# Designing a nanobody against a Pseudomonas DUF3168 protein

The target is a DUF3168 domain-containing protein from Pseudomonas, possibly a single domain of a longer chain.

Target sequence: MSDPGLALQKALLHRLTEPGVISCKVFDCVPEKTRLPYVVMDTEISSNATPISGKKRENRLFYLSVWSNYKGQAEVKRINAEIAAALDRIALSLPADQGRAVSVRVLRTETNREPDGKTYMGSVVLSILTQH

The binder is a nanobody (VHH) of 119 residues.

Starting binder sequence: QVQLQESGGGLVQSGGSLRLSCAASRNISDFNWMGWYRQAPGNQRELVASINHLDFTYYVDSVKGRFTISRDIAENTVYLQMNSLNPEDTAVYYCKGYDYIDYPSFDYWGKGTQVTVSS

Structure prediction before any mutation:
């Protein structure tokens, strides 16, 4: 039986790459020599959230990173905000046989300056509750 | 400077097919996405179809199932296959490229190609 995690990742990528939604490119796997800025989907963590007497539920954390070489935090903050606006509380559709996304919530965003002093990383953490 | 050149327009009878091409003067893999717009007289230009850097596609409802957008990176060209054409598809069709990193961020437009569908 396929894990709904792949379907969720595909649905998130489709949403984030709709025309006009995110200003920069969004990747699952970043090609070599890709120009900054870009967004990449990093990590998924899944845990059981099934009620005792209900359908199976899982709480899934998705981590997205924003990478930028703009001087300062403004670009990563703006792109973090674009991601949050695109995803927080959306109705995310999955194929019928792969479960249902009950809720999609942006838990937090943050920005960090990387050790090279020139690269900034934005982070967006999503919580997605699935039912299957 | 980025140049986009459309071709493949023309006159076709209702139910017929046309294939539009958009040749770019720059590597099309650099664009965040490219697309086709159309404009009928008296109307605003509307998005018809787009294809992005992951080859994901979008279509306006009125063309779903009839039109297919694709791209060929080696030929540096974006295509729009238009099947089952009807008179409401009559318009000037424009190719667009969007590139965030090309400062300032730009929409690049072709000059357009006329598509006329007779009843």
């Amino acid at each position: 039986m396929s894990d709904p995690g792949l379907a969720l990742q595909k649905a998130l990528l489709h949403r984030l790459t709709e025309p006009g939604v995110i200003s920069c490119k969004v990747f699952d796997c970043v090609p070599e020599k890709t120009r900054l800025p870009y967004v990449v989907m990093d990590t998924e963590i899944s845990s059981n959230a099934t009620p005792i007497s209900g359908k199976k539920r899982e709480n899934r954390l998705f981590y997205l990173s924003v990478w930028s070489n703009y001087k300062g935090q403004a670009e990563v903050k703006r792109i973090n905000a674009e991601i949050a606006a695109a995803l927080d509380r959306i109705a995310l559709s999955l194929p019928a046989d792969q479960g249902r996304a009950v809720s999609v919530r942006v838990l937090r965003t943050e920005t960090n300056r990387e050790p090279d002093g020139k690269t900034y990383m934005g982070s967006v953490v999503l919580s997605i509750l699935t039912q299957h | 400077q980025v140049q986009l050149q459309e071709s493949g327009g023309g006159l076709v009878q209702s139910g017929g097919s046309l294939r539009l091409s958009c040749a770019a003067s720059r590597n099309i893999s650099d664009f965040n996405w490219m697309g086709w717009y159309r404009q009928a007289p008296g109307n605003q230009r509307e998005l018809v179809a787009s294809i992005n850097h992951l080859d994901f596609t979008y279509y306006v409802d009125s063309v779903k199932g009839r039109f297919t957008i694709s791209r060929d990176i080696a030929e540096n060209t974006v295509y729009l296959q238009m099947n089952s054409l009807n008179p409401e598809d009559t318009a000037v069709y424009y190719c667009k490229g969007y590139d965030y990193i090309d400062y300032p961020s730009f929409d690049y437009w072709g000059k357009g190609t006329q598509v006329t569908v007779s009843s």

The site on the target combines helical residues, including L13, H14, T17, E75 and R78, with loop residues, including P19, S23 to F27, R35 and P37. The nanobody meets it with its three binding loops, CDR1, CDR2 and CDR3. Numbering runs sequentially along each chain and follows no antibody scheme.

Each effect described here is judged from a modelled interface, so structures and outcomes alike are computed, not measured. Every candidate is built on the current lead and compared with it, beginning with the starting design. Replacements are always in the binder.

## 1. I101→T

The CDR3 replacement I101→T gives a large predicted loss. Isoleucine packs against target R35, and threonine keeps that contact while adding a hydrogen bond to it. The contacts alone do not explain the loss, though the larger, nonpolar side chain may better suit the arginine's hydrocarbon stem.

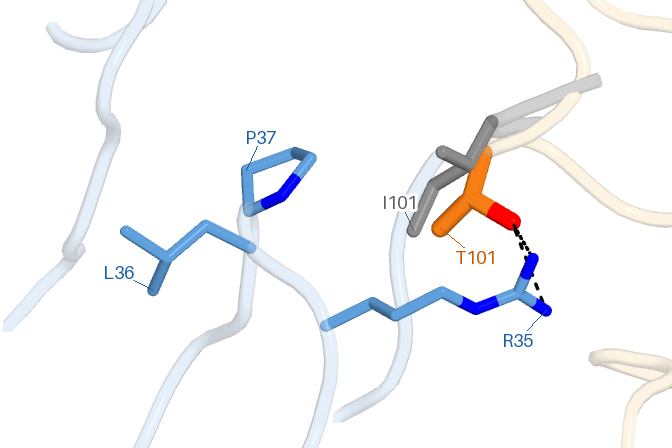
I101→T beside target R35, L36 and P37, with the old side chain gray, the new one orange and target residues blue. The close-ups each come from a single predicted structure, whose polar contacts are dashed; the discussion ignores those that don't recur across predictions.

## 2. F56→I, Y98→A and I101→V

Together, F56→I, Y98→A and I101→V are predicted to diminish binding greatly. In the current lead, F56 of CDR2 rests on target L13 and H14, while in CDR3, Y98 hydrogen-bonds to the target's S23 backbone and I101 touches target R35. The candidate cannot be placed reliably on the target. All three side chains shrink, and their effects cannot be separated.

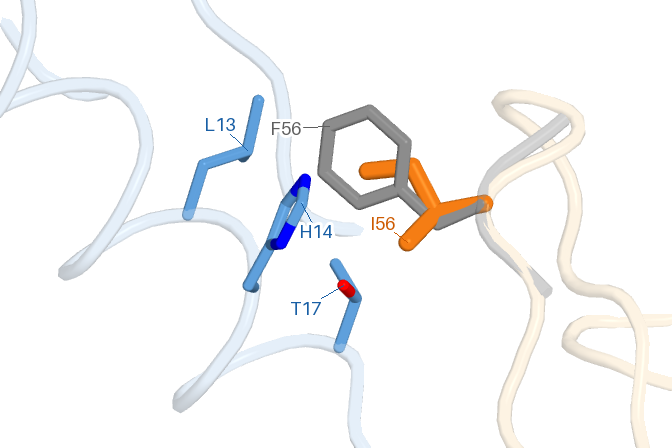
F56→I near target L13, H14 and T17.

## 3. N52→T

With N52→T in CDR2, predicted binding is much weaker. The asparagine hydrogen-bonds to both the backbone and the side chain of target T17. Threonine leaves no dependable binding geometry, suggesting that its shorter, branched side chain cannot stand in for an amide that both donates and accepts hydrogen bonds.

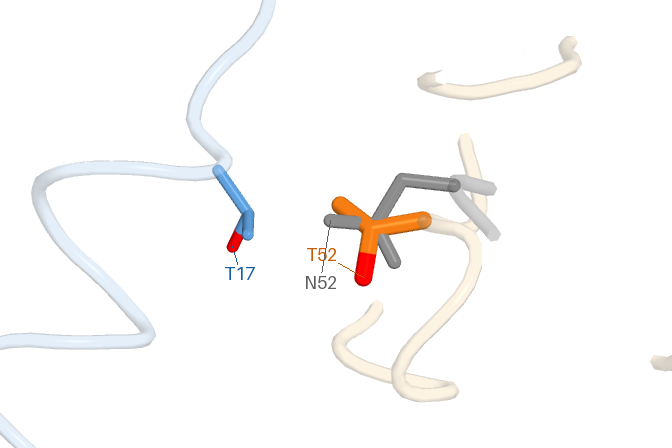
N52→T beside target T17.

## 4. L54→F

L54→F in CDR2 brings a large predicted loss. Leucine only grazes target L13, T17, V26 and F27, which might seem to leave room for a ring. Yet the candidate's position on the target becomes uncertain, perhaps because rigid phenylalanine is the wrong shape for the space.

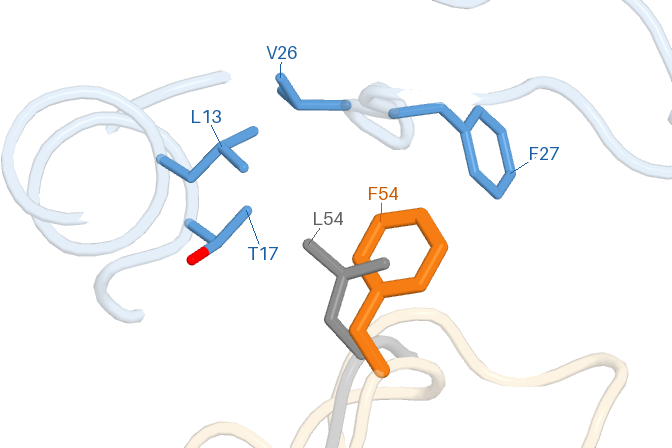
L54→F, overlaid on the earlier design's pose, near target L13, T17, V26 and F27.

## 5. H53→F

The CDR2 replacement H53→F is predicted to diminish binding sharply. Histidine lies against target K25 and F27 and hydrogen-bonds to the backbone of target V26. Phenylalanine is also aromatic, but its ring has no polar atoms to make that bond, a plausible reason why no convincing complex emerges.

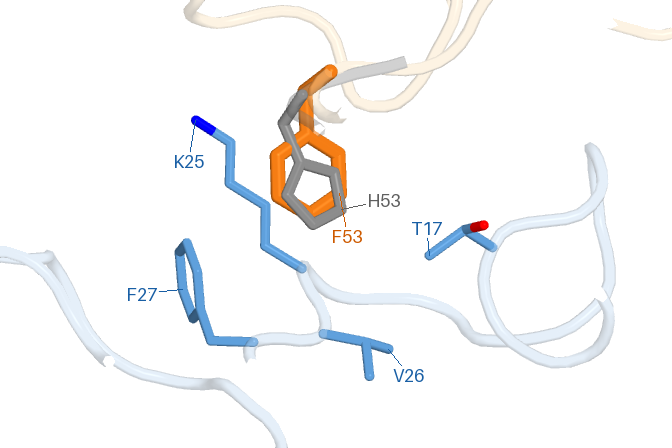
H53→F near target T17, K25, V26 and F27.

## 6. D30→W, F56→L and Y100→Q

Combining D30→W, F56→L and Y100→Q makes predicted binding far weaker. In CDR1, the backbone of D30 bonds to target K25, and F56 covers target L13 and H14. Y100 of CDR3 packs against target S23, C24 and P37 and hydrogen-bonds to E75 and R78. The candidate has no trustworthy placement, and either the added bulk or the lost rings could be responsible.

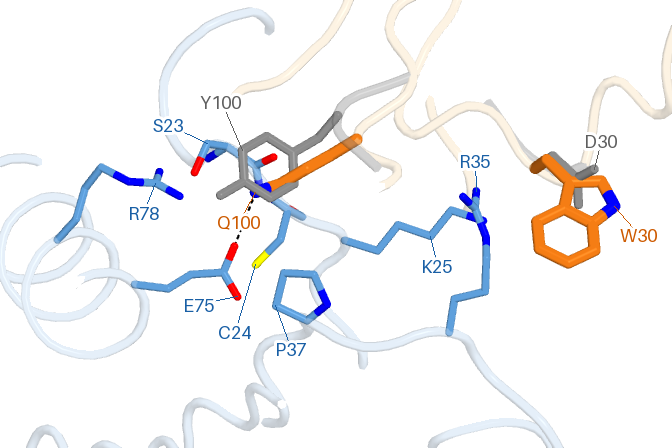
Y100→Q and D30→W with target S23, C24, K25, R35, P37, E75 and R78.

## 7. N32→E

N32→E in CDR1 produces a large predicted loss. Asparagine hydrogen-bonds to the backbone of target S23, whereas the glutamate candidate cannot be positioned with confidence. Glutamate is longer, charged and unable to donate a hydrogen bond, so it probably suits this backbone poorly, despite the positive target K25 nearby.

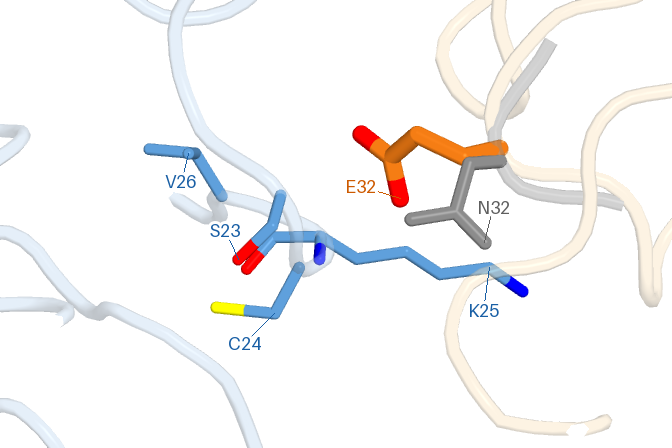
N32→E, overlaid on the earlier design's pose, near target S23, C24, K25 and V26.

## 8. Y100→W

Predicted binding is far weaker with Y100→W. Tyrosine offers a ring to target S23, C24 and P37 and a hydroxyl to target E75 and R78. With tryptophan, no reliable arrangement appears. Its wider ring lacks the hydroxyl, which suggests that this spot needs tyrosine's particular shape and polar tip.

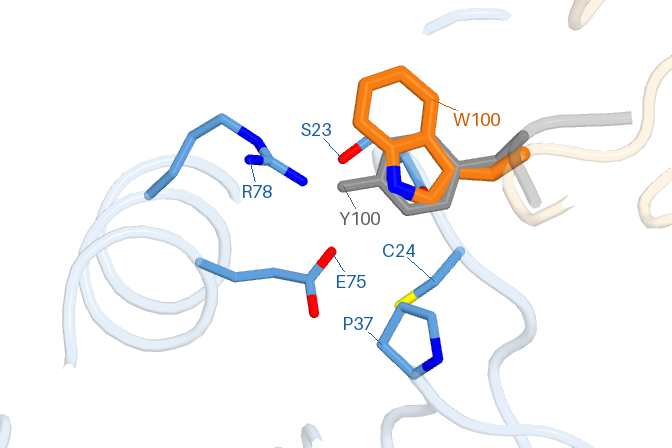
Y100→W among target S23, C24, P37, E75 and R78.

## 9. W33→Y, Y103→S and S105→P

The combination of W33→Y, Y103→S and S105→P gives a predicted gain. In CDR1, tyrosine packs against target P19 as tryptophan did, a common pairing of an aromatic ring with proline. CDR3 positions 103 and 105 make no lasting target contact before or after. Elsewhere, binder Y58 now touches and hydrogen-bonds to target T17.

The loops may sit differently, with proline stiffening CDR3, but no single replacement can take the credit. All three are carried forward in the current lead.

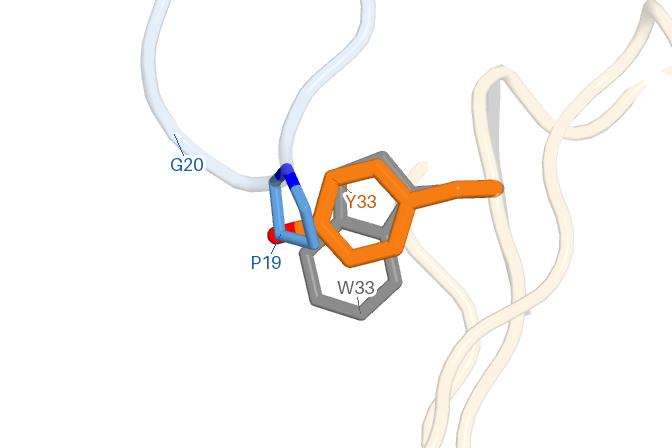
W33→Y beside target P19 and G20.

## 10. P104→K

P104→K in CDR3 is predicted to boost binding. Neither proline nor lysine stays in contact with the target. However, neighbouring binder S103 now packs against target Y70 and hydrogen-bonds to target E75, while a bond from the binder's D30 backbone to target R35 disappears. Removing proline's backbone constraint may let S103 reach the target. This candidate becomes the current lead.

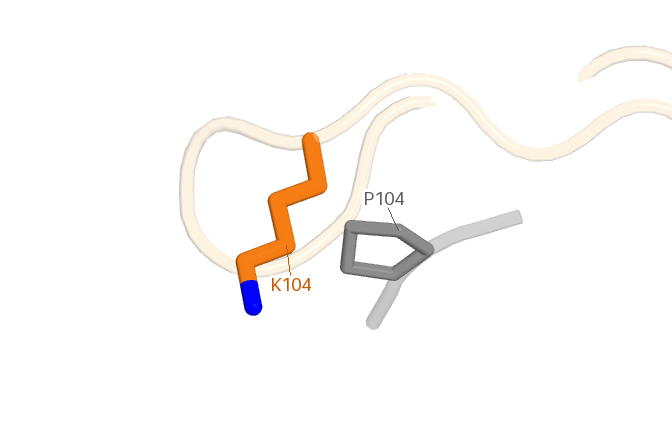
P104→K, with the old binder overlaid on the new pose and no target residue close enough to draw.

## 11. N32→R, H53→Y and S103→G

Making N32→R, H53→Y and S103→G together causes a large predicted loss. N32 bonds to the target's S23 backbone and touches K25. Arginine instead bonds to the backbone of target L16, T17, E18, I22 and C24 and packs against T17, C24 and K25. Y53 keeps histidine's contacts and adds target T17. G103 gives up serine's hold on target Y70 and E75, only brushing E75 and R78.

More contacts need not mean stronger predicted binding. Burying arginine's charge or losing serine's contacts could be costly, but neither is tested alone.

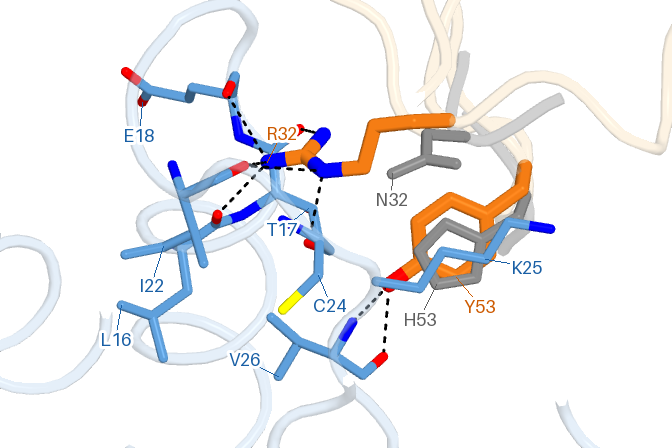
N32→R and H53→Y with target L16, T17, E18, I22, C24, K25 and V26.

## 12. L54→V, Y58→L and D99→G

L54→V, Y58→L and D99→G are jointly predicted to diminish binding greatly. In the current lead's CDR2, L54 packs against target L13 and Y58 against target P19, while D99 of CDR3 forms a salt bridge with target R35. The candidate's placement is unresolved. Reduced packing, the missing charge or glycine's flexibility could each contribute.

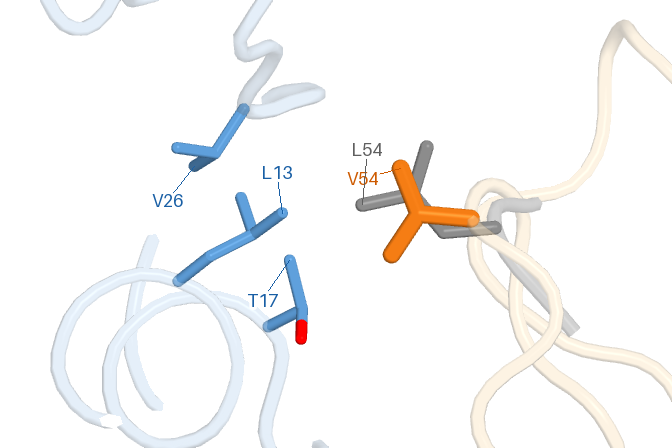
L54→V near target L13, T17 and V26.

## 13. S50→V, N52→Q and D99→Y

With S50→V, N52→Q and D99→Y, predicted binding is much weaker. S50 of CDR2 skims target P19, N52 bonds to target T17, and D99 pairs with target R35. No credible complex is found for the candidate. Glutamine may put the amide too far out and tyrosine cannot form the salt bridge, though the cause is not isolated.

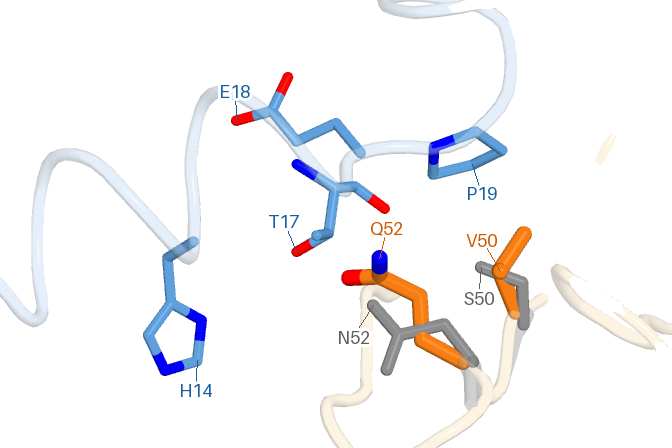
N52→Q and S50→V, overlaid on the earlier design's pose, near target H14, T17, E18 and P19.

## 14. Y33→F

Y33→F results in a predicted loss. Both rings pack against target P19, and binder L47 now joins them there. The side chains differ only by tyrosine's hydroxyl, so that group appears useful, although the contacts do not show why.

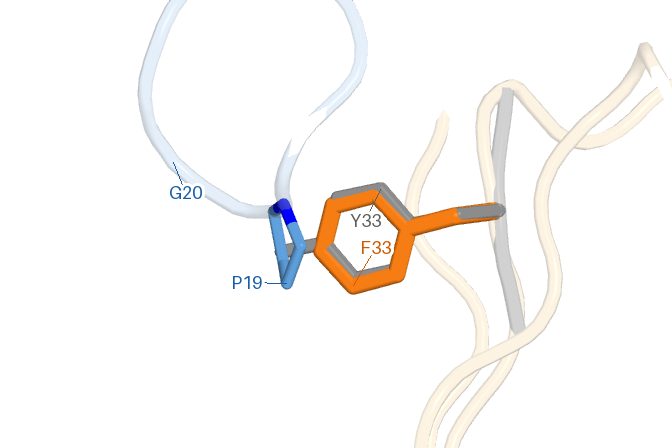
Y33→F beside target P19 and G20.

## 15. D30→S

D30→S leaves predicted binding about the same. The backbone hydrogen bond to target K25 gives way to a glancing contact, and binder L54 stops packing against target L13. Neither contact, nor the aspartate's charge, seems essential. The current lead keeps D30.

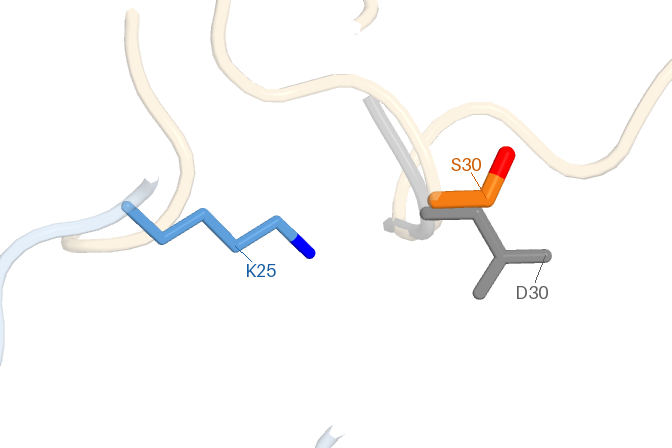
D30→S beside target K25.

## 16. Y58→V

Predicted binding is essentially unchanged by Y58→V. Valine packs against target P19 as tyrosine does, suggesting that a small nonpolar side chain is enough here. The current lead retains Y58.

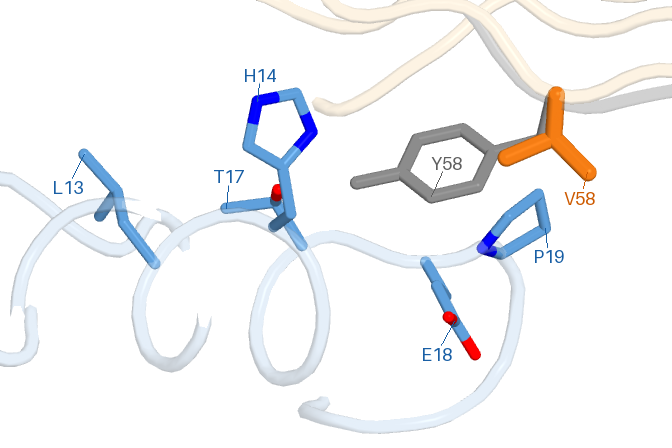
Y58→V near target L13, H14, T17, E18 and P19.

## 17. Y33→L, N52→R and Y98→A

Y33→L, N52→R and Y98→A combine for a large predicted loss. They remove the ring against target P19, the amide bonded to target T17 and the hydroxyl bonded to the target's S23 backbone. The candidate cannot be located reliably on the target, so the new contacts are unknown and no one replacement can be blamed.

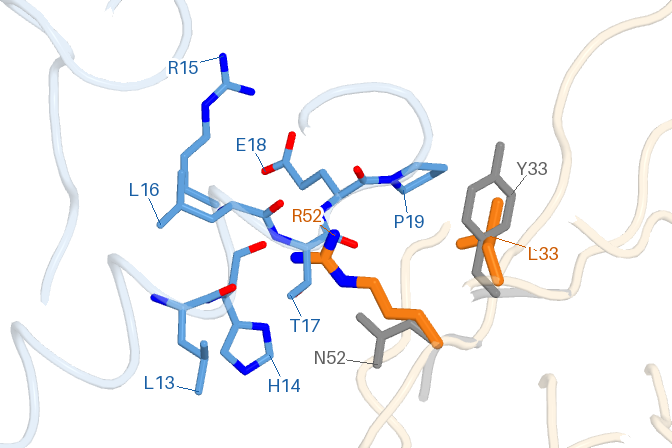
N52→R and Y33→L, overlaid on the earlier design's pose, along target L13 to P19.

## 18. Y33→N, N52→R and Y100→N

The set Y33→N, N52→R and Y100→N is predicted to diminish binding severely, and the modelled complex is uncertain. Small amides replace the rings against target P19 and target S23, C24 and P37, and probably fall short of target E75 and R78. A long, charged arginine takes over beside target T17. Any of these could account for the result.

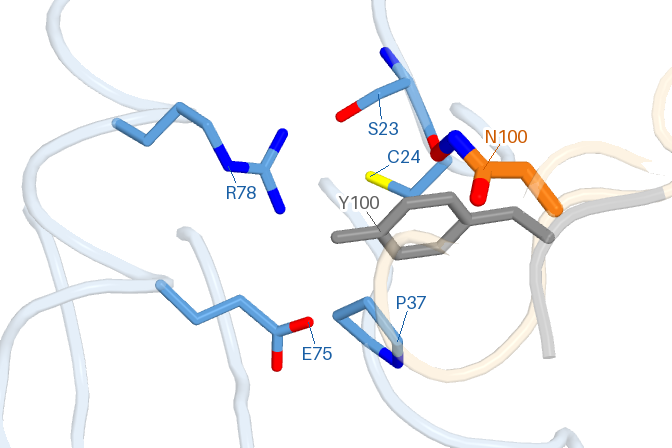
Y100→N among target S23, C24, P37, E75 and R78.

## The final design and what the target wants

The best design overall is candidate 10, carrying W33→Y, Y103→S, P104→K and S105→P. Its predicted binding is far stronger than the starting design's, and its interface is modelled with confidence.

Final binder sequence: QVQLQESGGGLVQSGGSLRLSCAASRNISDFNYMGWYRQAPGNQRELVASINHLDFTYYVDSVKGRFTISRDIAENTVYLQMNSLNPEDTAVYYCKGYDYIDSKPFDYWGKGTQVTVSS

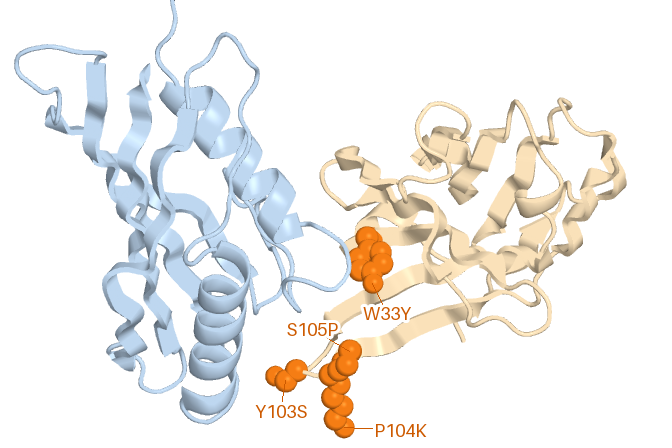
The whole final complex, with the target pale blue, the binder pale orange and side chains that differ from the start as orange spheres.

The predictions favor binder side chains that pair a close fit with well-placed polar groups: N32 at the target's S23 backbone, N52 at target T17, H53 at target K25, V26 and F27, and Y100 reaching across target S23, C24 and P37 to E75 and R78. Against target P19, they prefer tyrosine to phenylalanine at position 33. They also prefer leucine to phenylalanine at 54, and isoleucine to threonine at 101, although I101 makes no steady contact in the final model.

In CDR3, they favor lysine over proline at 104, apparently because S103 can then meet target Y70 and E75. Binder F56 on target L13 and H14, Y98 at the S23 backbone and D99 opposite R35 seem worth keeping, though each is replaced only alongside other residues. Position 30 tolerates serine, and position 58 valine.

The changes to avoid, on these predictions, are those that strip or displace the polar groups at binder positions 32, 33, 52, 53 and 100, or add bulk at 54, even when the new residue resembles the old.